Designing a nanobody against a Bacillales thiol-disulfide isomerase/thioredoxin

The binder covers a patch of strands, with a neighbouring helix and loops, where hydrophobic and charged side chains lie side by side. The target is a thiol-disulfide isomerase/thioredoxin from Bacillales, and the binder is a nanobody of 125 residues. All structures here, and every rise or fall in binding, come from computation and have not been checked by experiment.

Target sequence: MQEITSTELNQSLQEKESVALFVYTPMCGTCKLAARMLDIMHETLPTVPLYQININTAPALAEQWQVTSVPALLIFHRNELLERHYAIQSVGFLYDVLKPLA

Starting nanobody: QVQLVESGGGVVQPGRSLRLSCAASGSDFRVVRMGWYRQAPGKQRELVASITFQDDLTNYADSVKGRFTISRDNSKNTMYLQMNSLKPEDTAVYYCYAIARILRGGRWTSIEDYWGQGTQVTVSS

In silico complex, binder last:
Amino acid sequence: MQEITSTELNQSLQEKESVALFVYTPMCGTCKLAARMLDIMHETLPTVPLYQININTAPALAEQWQVTSVPALLIFHRNELLERHYAIQSVGFLYDVLKPLA
Amino acid sequence: QVQLVESGGGVVQPGRSLRLSCAASGSDFRVVRMGWYRQAPGKQRELVASITFQDDLTNYADSVKGRFTISRDNSKNTMYLQMNSLKPEDTAVYYCYAIARILRGGRWTSIEDYWGQGTQVTVSS
């Protein structure tokens, strides 16, 4: 899935009806597991705007969207945050969360 | 289908309080975000307050911060707006707004937006 910057995120939020954002750090074992499941979801749901961002490159993002832990999956609709998911449990869970964005 | 029903509007004197409610009803949905918008005569509709149903992430217009409080009750699919220290400039029609995930055939298939019909709030001597 595509790595983005904060500027690219803001642009995508203006252009797309719904966006899913995976927030991670590079030295995070649980983030690596979540990233593998999200790569499967990206292949399964290619029309869903699904991106990733290293929180270390966008420190203001944690304050803006009150991200308290990584890994996190943020769900946006019409430029508004709807959900923050910290328990990325399974491919089935991710499908149910992401399919409605397609 | 999801229907939004507002209640609690009325006529009050400046400095008094009102509490608005908005209940989402229907089948096969889960509310993810609700909010209140208002429209005064001759003005554009503006956001007053919103809240996420997962975790109480709130947003308030600057003109109402410290006076209005939004809250939710997920078991009733209802949000509330406590409006304290009301001023004449708060006079408007207040509209409920909701975003919900929709269940079809046992699967979550879409995210949909809904509006209520509005409730009048009048602050006057």

Numbering runs sequentially along each chain and follows no antibody scheme. CDR1, CDR2 and CDR3 are the nanobody's binding loops. Every replacement is made in the binder, and each candidate is compared with the baseline, the best design up to that point.

What happens when Val32Ala, Arg33Pro and Arg107Ile are made together? In CDR1, Val32 touches the target's Leu82, while Arg33 lies against Leu82, forms a salt bridge with Glu80 and hydrogen-bonds to the Leu81 backbone. In CDR3, Arg107 meets the target's Tyr95 and pairs with Asp96.

Prediction: This candidate is expected to be a much weaker binder, and it has no reliable modelled pose. Proline cannot supply arginine's polar bonds and may distort the loop, but the replacements cannot be judged separately here.

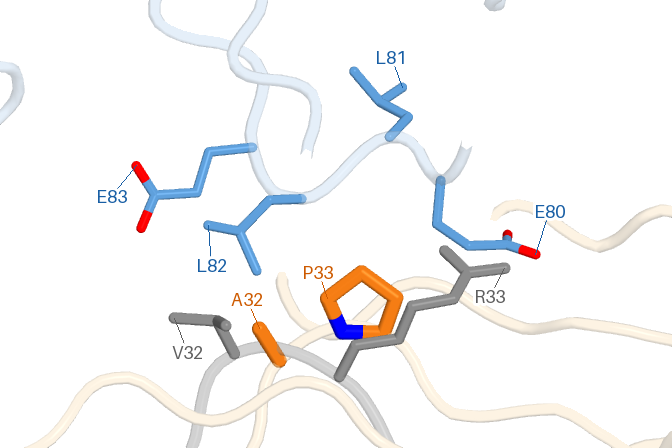
Arg33Pro and Val32Ala near the target's Glu80, Leu81, Leu82 and Glu83, with old side chains gray, new ones orange and target residues blue. Only one of the repeated predictions is pictured each time, with dashes for its possible hydrogen bonds; the description keeps to bonds found in a majority of the models.

What does Arg107Ile do alone? It removes the arginine that rests on the target's Tyr95 and forms a salt bridge with Asp96.

Prediction: The candidate is predicted to bind more tightly and becomes the baseline. Ile107 makes no lasting contact with the target, so contacts do not explain the gain. The previous loss now seems to lie with the CDR1 replacements.

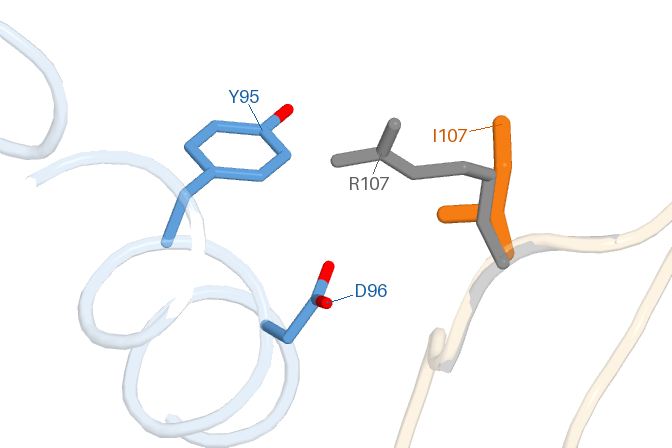
Arg107Ile beside the target's Tyr95 and Asp96.

How does Asp113Tyr fare? This CDR3 aspartate hydrogen-bonds to the target's His77 and forms a salt bridge with Arg78.

Prediction: A much weaker binder is expected. Tyrosine lies against both residues without either bond, and although the binder's Val32 reaches the target's Glu83, several contacts elsewhere disappear. A ring probably cannot substitute for a negative charge facing Arg78.

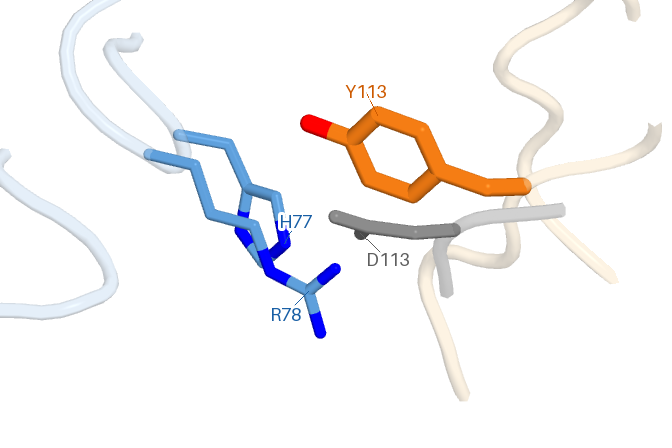
Asp113Tyr with the target's His77 and Arg78.

What about Asp55Tyr, Tyr97Phe and Arg101Phe? Asp55 in CDR2 pairs with the target's Arg84, and the binder's Tyr97 grazes Arg78. Arg101 in CDR3 forms a salt bridge with the target's Glu83, touches its Val97 and hydrogen-bonds to that residue's backbone.

Prediction: Together they are predicted to bind far more weakly. Tyr55 only brushes the target's Arg84 and Tyr86, Phe97 has no steady partner, and Phe101 rests on Pro100. The lost salt bridges are a likely cause, though their shares are unknown.

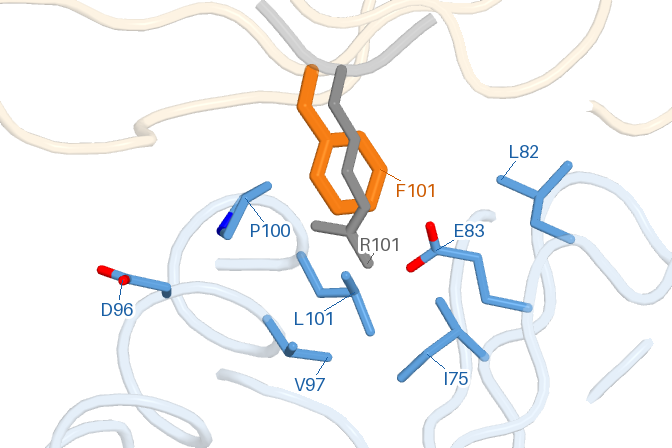
Arg101Phe among the target's Ile75, Leu82, Glu83, Asp96, Val97, Pro100 and Leu101.

What follows from Arg33Tyr? The arginine lies over the target's Glu80 and Leu82, with a salt bridge to the former and a hydrogen bond to the Leu81 backbone.

Prediction: This is expected to be a stronger binder, and Tyr33 joins Ile107 in the baseline. Tyrosine covers the same side chains and hydrogen-bonds to Glu80. Its ring may suit the hydrophobic Leu82 while its hydroxyl satisfies the acid. The gain comes even though the binder's Leu57 leaves Leu81 and Asp113 loses its bond to His77.

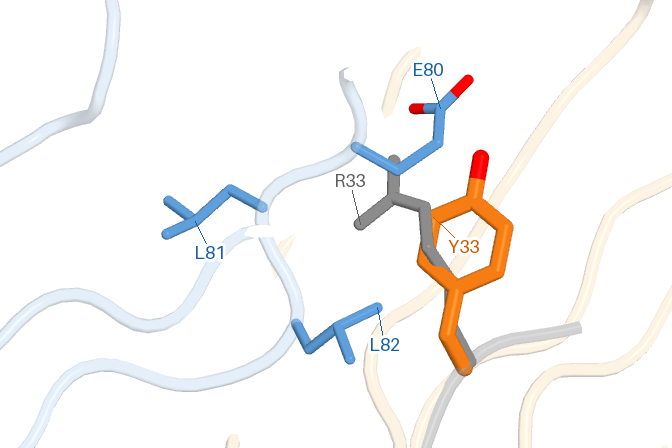
Arg33Tyr against the target's Glu80, Leu81 and Leu82.

How does Arg101Trp compare? Arg101 links the target's Glu83 side chain to its Val97 backbone.

Prediction: The candidate is predicted to bind much more weakly. Tryptophan spreads over the target's Ile75, Leu82, Glu83 and Pro100 but makes neither polar bond. The binder's Ile111 gains a backbone hydrogen bond with Pro100 while losing Leu82 and Leu101. Broader contact apparently does not make up for the arginine's bonds.

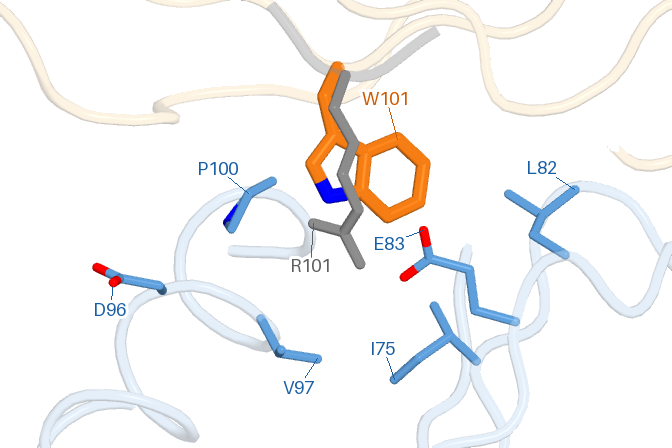
Arg101Trp with the target's Ile75, Leu82, Glu83, Asp96, Val97 and Pro100.

What comes of Ile99Met, Thr109Val and Ile111Tyr, all in CDR3? Both isoleucines touch the target's His77 and Leu82, and Ile111 also reaches Pro100 and Leu101. Thr109 skims Pro100.

Prediction: The result is expected to be a far weaker binder. Met99 adds contact with the target's Glu80, Val109 stays marginal, and Tyr111 reaches Ile75 and hydrogen-bonds to Glu83. Meanwhile the binder's Arg101 shifts from the target's Val97 to the Asp96 backbone. Extra bulk may be displacing it, but no replacement can be singled out.

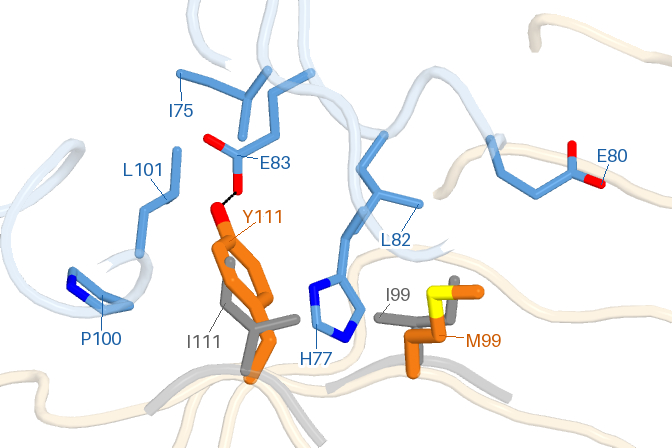
Ile111Tyr and Ile99Met among the target's Ile75, His77, Glu80, Leu82, Glu83, Pro100 and Leu101.

What is the effect of Asp55Lys? The aspartate forms a salt bridge with the target's Arg84.

Prediction: This charge reversal is predicted to bind much more weakly. Lysine hardly reaches Arg84, and an attraction has probably become a repulsion.

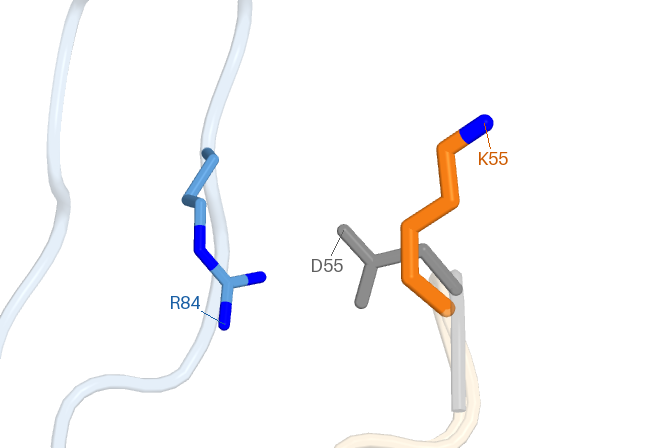
Asp55Lys facing the target's Arg84.

And Asp55Glu with Arg101Gly and Ile107Trp? Asp55 pairs with the target's Arg84, Arg101 bonds to Glu83 and the Val97 backbone, and Ile107 has no steady partner.

Prediction: A much weaker binder is expected, with no dependable pose. Glutamate keeps the charge at 55, whereas glycine removes the side chain at 101 entirely. That makes glycine a plausible cause, without clearing the other two.

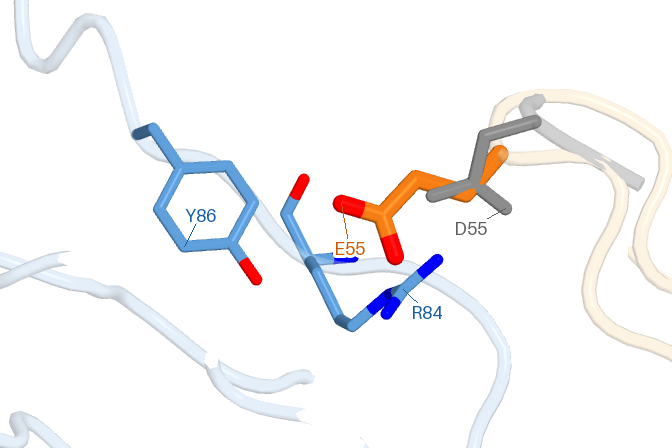
Asp55Glu near the target's Arg84 and Tyr86, with the candidate laid onto the baseline's pose.

Where do Tyr33Leu, Tyr97Phe and Trp108Glu lead? Tyr33 bonds to the target's Glu80 and covers Leu82, Tyr97 grazes Arg78, and Trp108 lies against Asp96.

Prediction: This candidate is predicted to bind far more weakly, and its placement is uncertain. Leucine cannot hydrogen-bond to Glu80, and glutamate could put a negative charge near Asp96. Either might contribute.

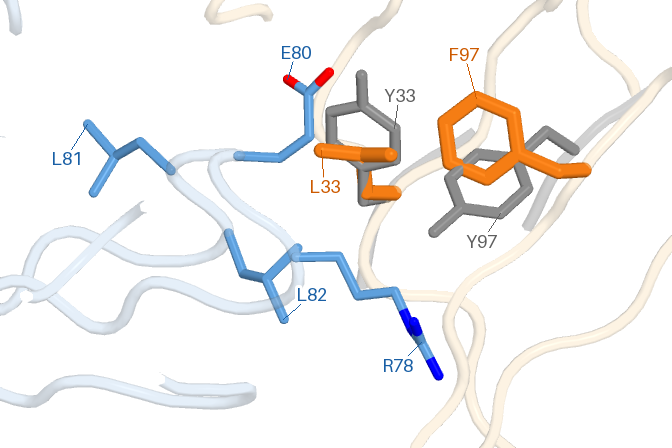
Tyr33Leu and Tyr97Phe with the target's Arg78, Glu80, Leu81 and Leu82.

How do Val32Leu, Tyr33Arg and Ile99Val fare? All three current residues touch the target's Leu82, with Tyr33 also bonding to Glu80 and Ile99 meeting His77.

Prediction: The combination is expected to be a weaker binder. Leu32 extends to the target's Glu83, Val99 keeps isoleucine's partners, and Arg33 recovers its bonds to Glu80 and Leu81. Contacts also return elsewhere, so the loss is not obvious from them, but it fits the earlier preference for tyrosine at 33.

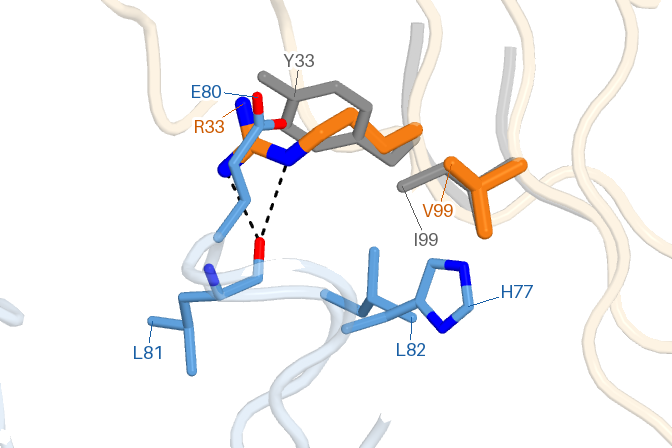
Tyr33Arg and Ile99Val beside the target's His77, Glu80, Leu81 and Leu82.

What does Arg101Asp do? It replaces the residue that pairs with the target's Glu83 and bonds to the Val97 backbone.

Prediction: The candidate is predicted to bind much more weakly, and no trustworthy pose emerges. Aspartate is too short to reproduce those bonds and would probably be repelled by Glu83.

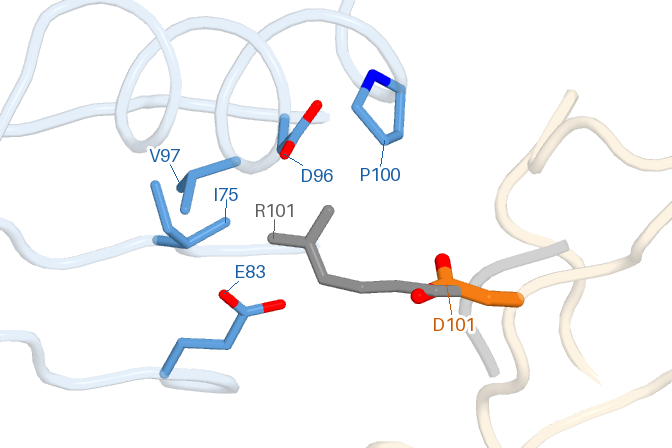
Arg101Asp near the target's Ile75, Glu83, Asp96, Val97 and Pro100.

What happens with Leu57Pro? This CDR2 leucine rests against the target's Gln66.

Prediction: It is expected to be a much weaker binder. Proline keeps Gln66 and adds Arg84, so contacts offer no explanation. Its rigid backbone may strain the loop that carries Asp55.

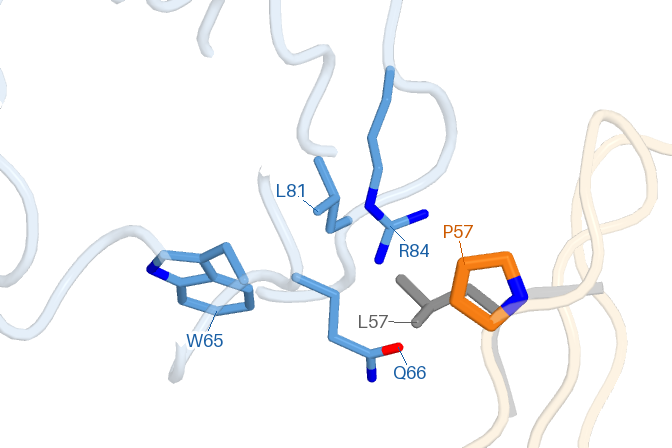
Leu57Pro with the target's Trp65, Gln66, Leu81 and Arg84.

How does Arg101Leu turn out? The arginine again starts out bonded to the target's Glu83 and Val97.

Prediction: Leucine is predicted to bind more weakly, though the drop is smaller than with tryptophan or aspartate. It touches only the target's Pro100, while the binder's Val32 and Ile111 lose hold of Leu82. Every replacement tried here gives up arginine's long reach and positive charge, which likely explains the pattern.

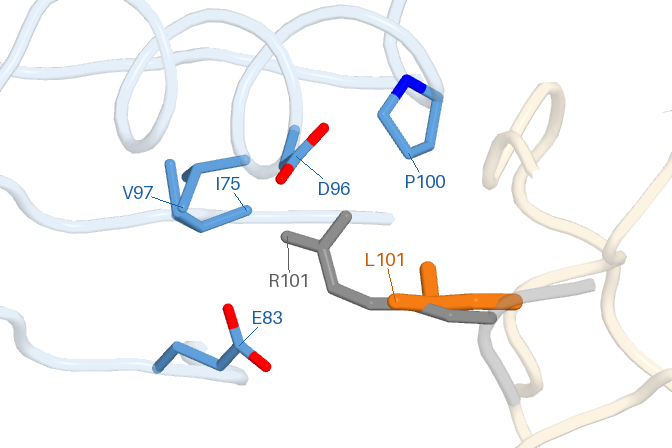
Arg101Leu among the target's Ile75, Glu83, Asp96, Val97 and Pro100.

What about Ser110Leu? This CDR3 serine makes only glancing contact with the target's Pro100.

Prediction: A far weaker binder is expected. Leucine is just as marginal, and the binder's Asp113 even regains its bond to His77. The contacts do not account for the loss, but the loop itself may prefer a small polar residue.

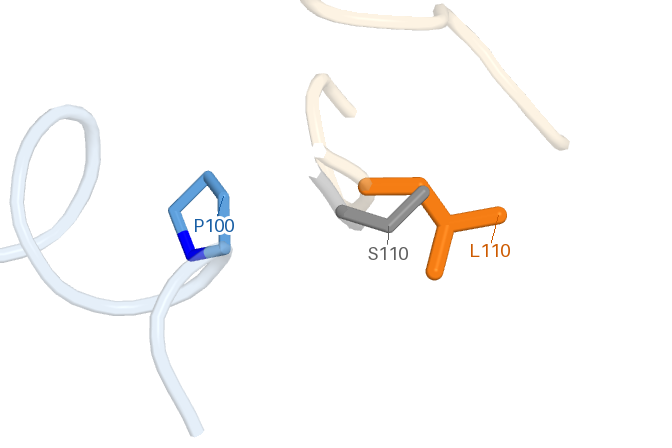
Ser110Leu beside the target's Pro100.

What follows from Thr52Val, Leu57Tyr and Ser110Phe? Thr52 touches the target's Leu82, Leu57 meets Gln66, and Ser110 brushes Pro100.

Prediction: The candidate is predicted to bind much more weakly. Each new residue keeps its predecessor's partner, but the binder's Ile111 loses Leu82. Bulk at 110 is again a suspect, although it is not isolated here.

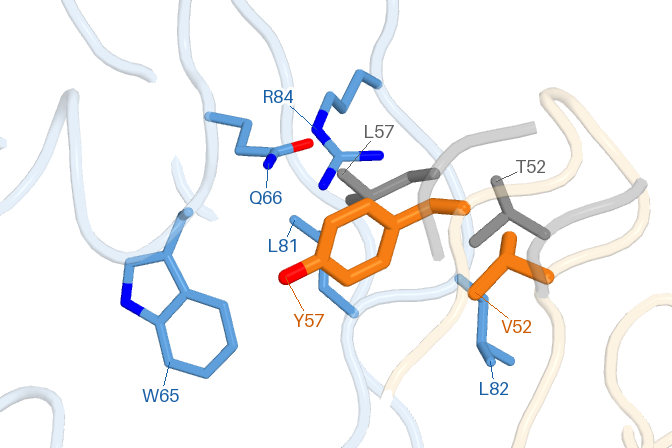
Leu57Tyr and Thr52Val with the target's Trp65, Gln66, Leu81, Leu82 and Arg84.

How does Asp113Pro compare? The aspartate sits against the target's Arg78 in a salt bridge.

Prediction: This is expected to be a much weaker binder, and it has no settled pose. Like tyrosine, proline removes the charge that probably holds this end of CDR3, and it also restricts the backbone.

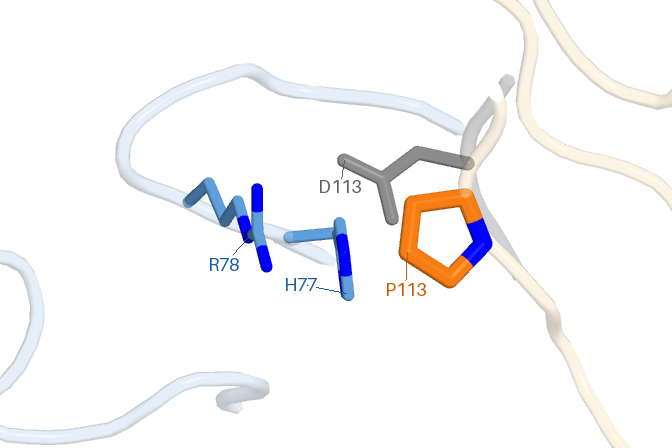
Asp113Pro near the target's His77 and Arg78.

What comes of Val32Ala, Leu57Ile and Trp108Asn? The current residues touch the target's Leu82, Gln66 and Asp96, respectively.

Prediction: Together they are predicted to bind more tightly, and all three enter the baseline. Ala32 keeps Leu82, Ile57 meets both Gln66 and Arg84, and Asn108 moves to Pro100. The binder's Asn59 gains a hydrogen bond to Gln66 and Ile99 reaches Glu80, while Arg101 and Ile111 each give up some contact. The loops may settle better, but the credit cannot be divided. That alanine is tolerated here points to Pro33 as the likelier problem in the first candidate.

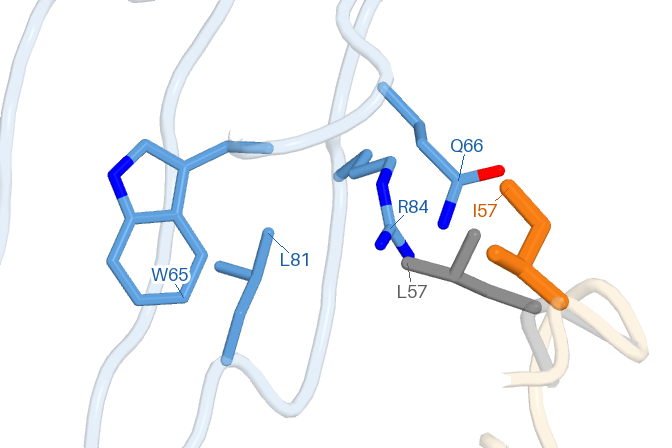
Leu57Ile with the target's Trp65, Gln66, Leu81 and Arg84.

What does Tyr33Arg do on this baseline? Tyr33 hydrogen-bonds to the target's Glu80 and lies over Leu82.

Prediction: The candidate is expected to be a much weaker binder. Arginine restores its bonds to Glu80 and the Leu81 backbone, and the binder's Arg30 pairs with Glu83, but Asn59 loses Gln66. Added salt bridges apparently count for less than the fit of the tyrosine ring.

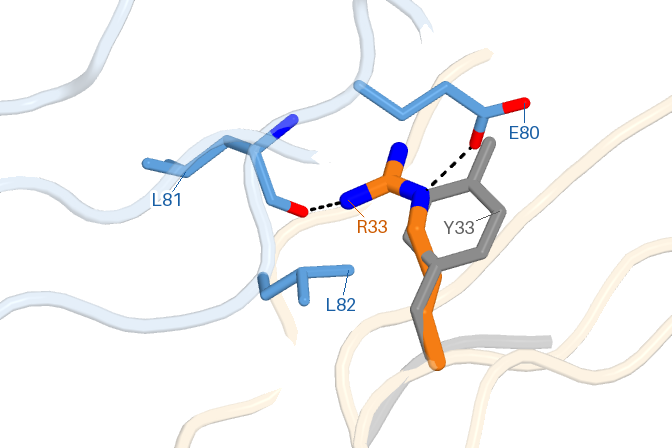
Tyr33Arg against the target's Glu80, Leu81 and Leu82.

The best design overall carries Val32Ala, Arg33Tyr, Leu57Ile, Arg107Ile and Trp108Asn. It is predicted to bind much more tightly than the starting nanobody, and its interface is modelled with confidence.

Final nanobody: QVQLVESGGGVVQPGRSLRLSCAASGSDFRVAYMGWYRQAPGKQRELVASITFQDDITNYADSVKGRFTISRDNSKNTMYLQMNSLKPEDTAVYYCYAIARILRGGINTSIEDYWGQGTQVTVSS

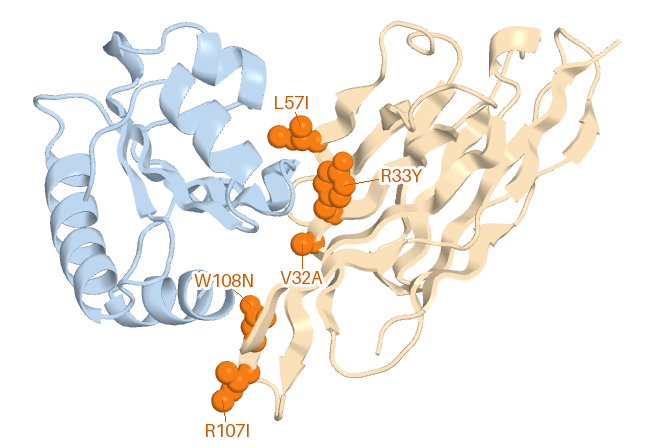
The whole final complex, with the target pale blue, the binder pale orange and the side chains that differ from the start shown as orange spheres.

For this target, the predictions favor a hydrophobic centre ringed by matched charges. The binder's Ala32, Tyr33, Thr52, Ile99 and Ile111 gather around the target's Leu82. Tyrosine is preferred to arginine at 33, where it hydrogen-bonds to Glu80, as does the framework's Tyr37. Around this centre, the predictions favor Asp55 facing the target's Arg84, Asp113 facing Arg78, and Arg101 reaching Glu83 and the Val97 backbone. Isoleucine is favored over arginine at 107, while Ala32, Ile57 and Asn108 are supported only as a group.

The predictions argue against reversing or removing the charges at 55, 101 and 113, placing proline at 57 or 113 and probably at 33, and putting large hydrophobic residues at 110. Enlarging 99 and 111 together is also doubtful, since on this surface extra contact often fails to bring tighter predicted binding.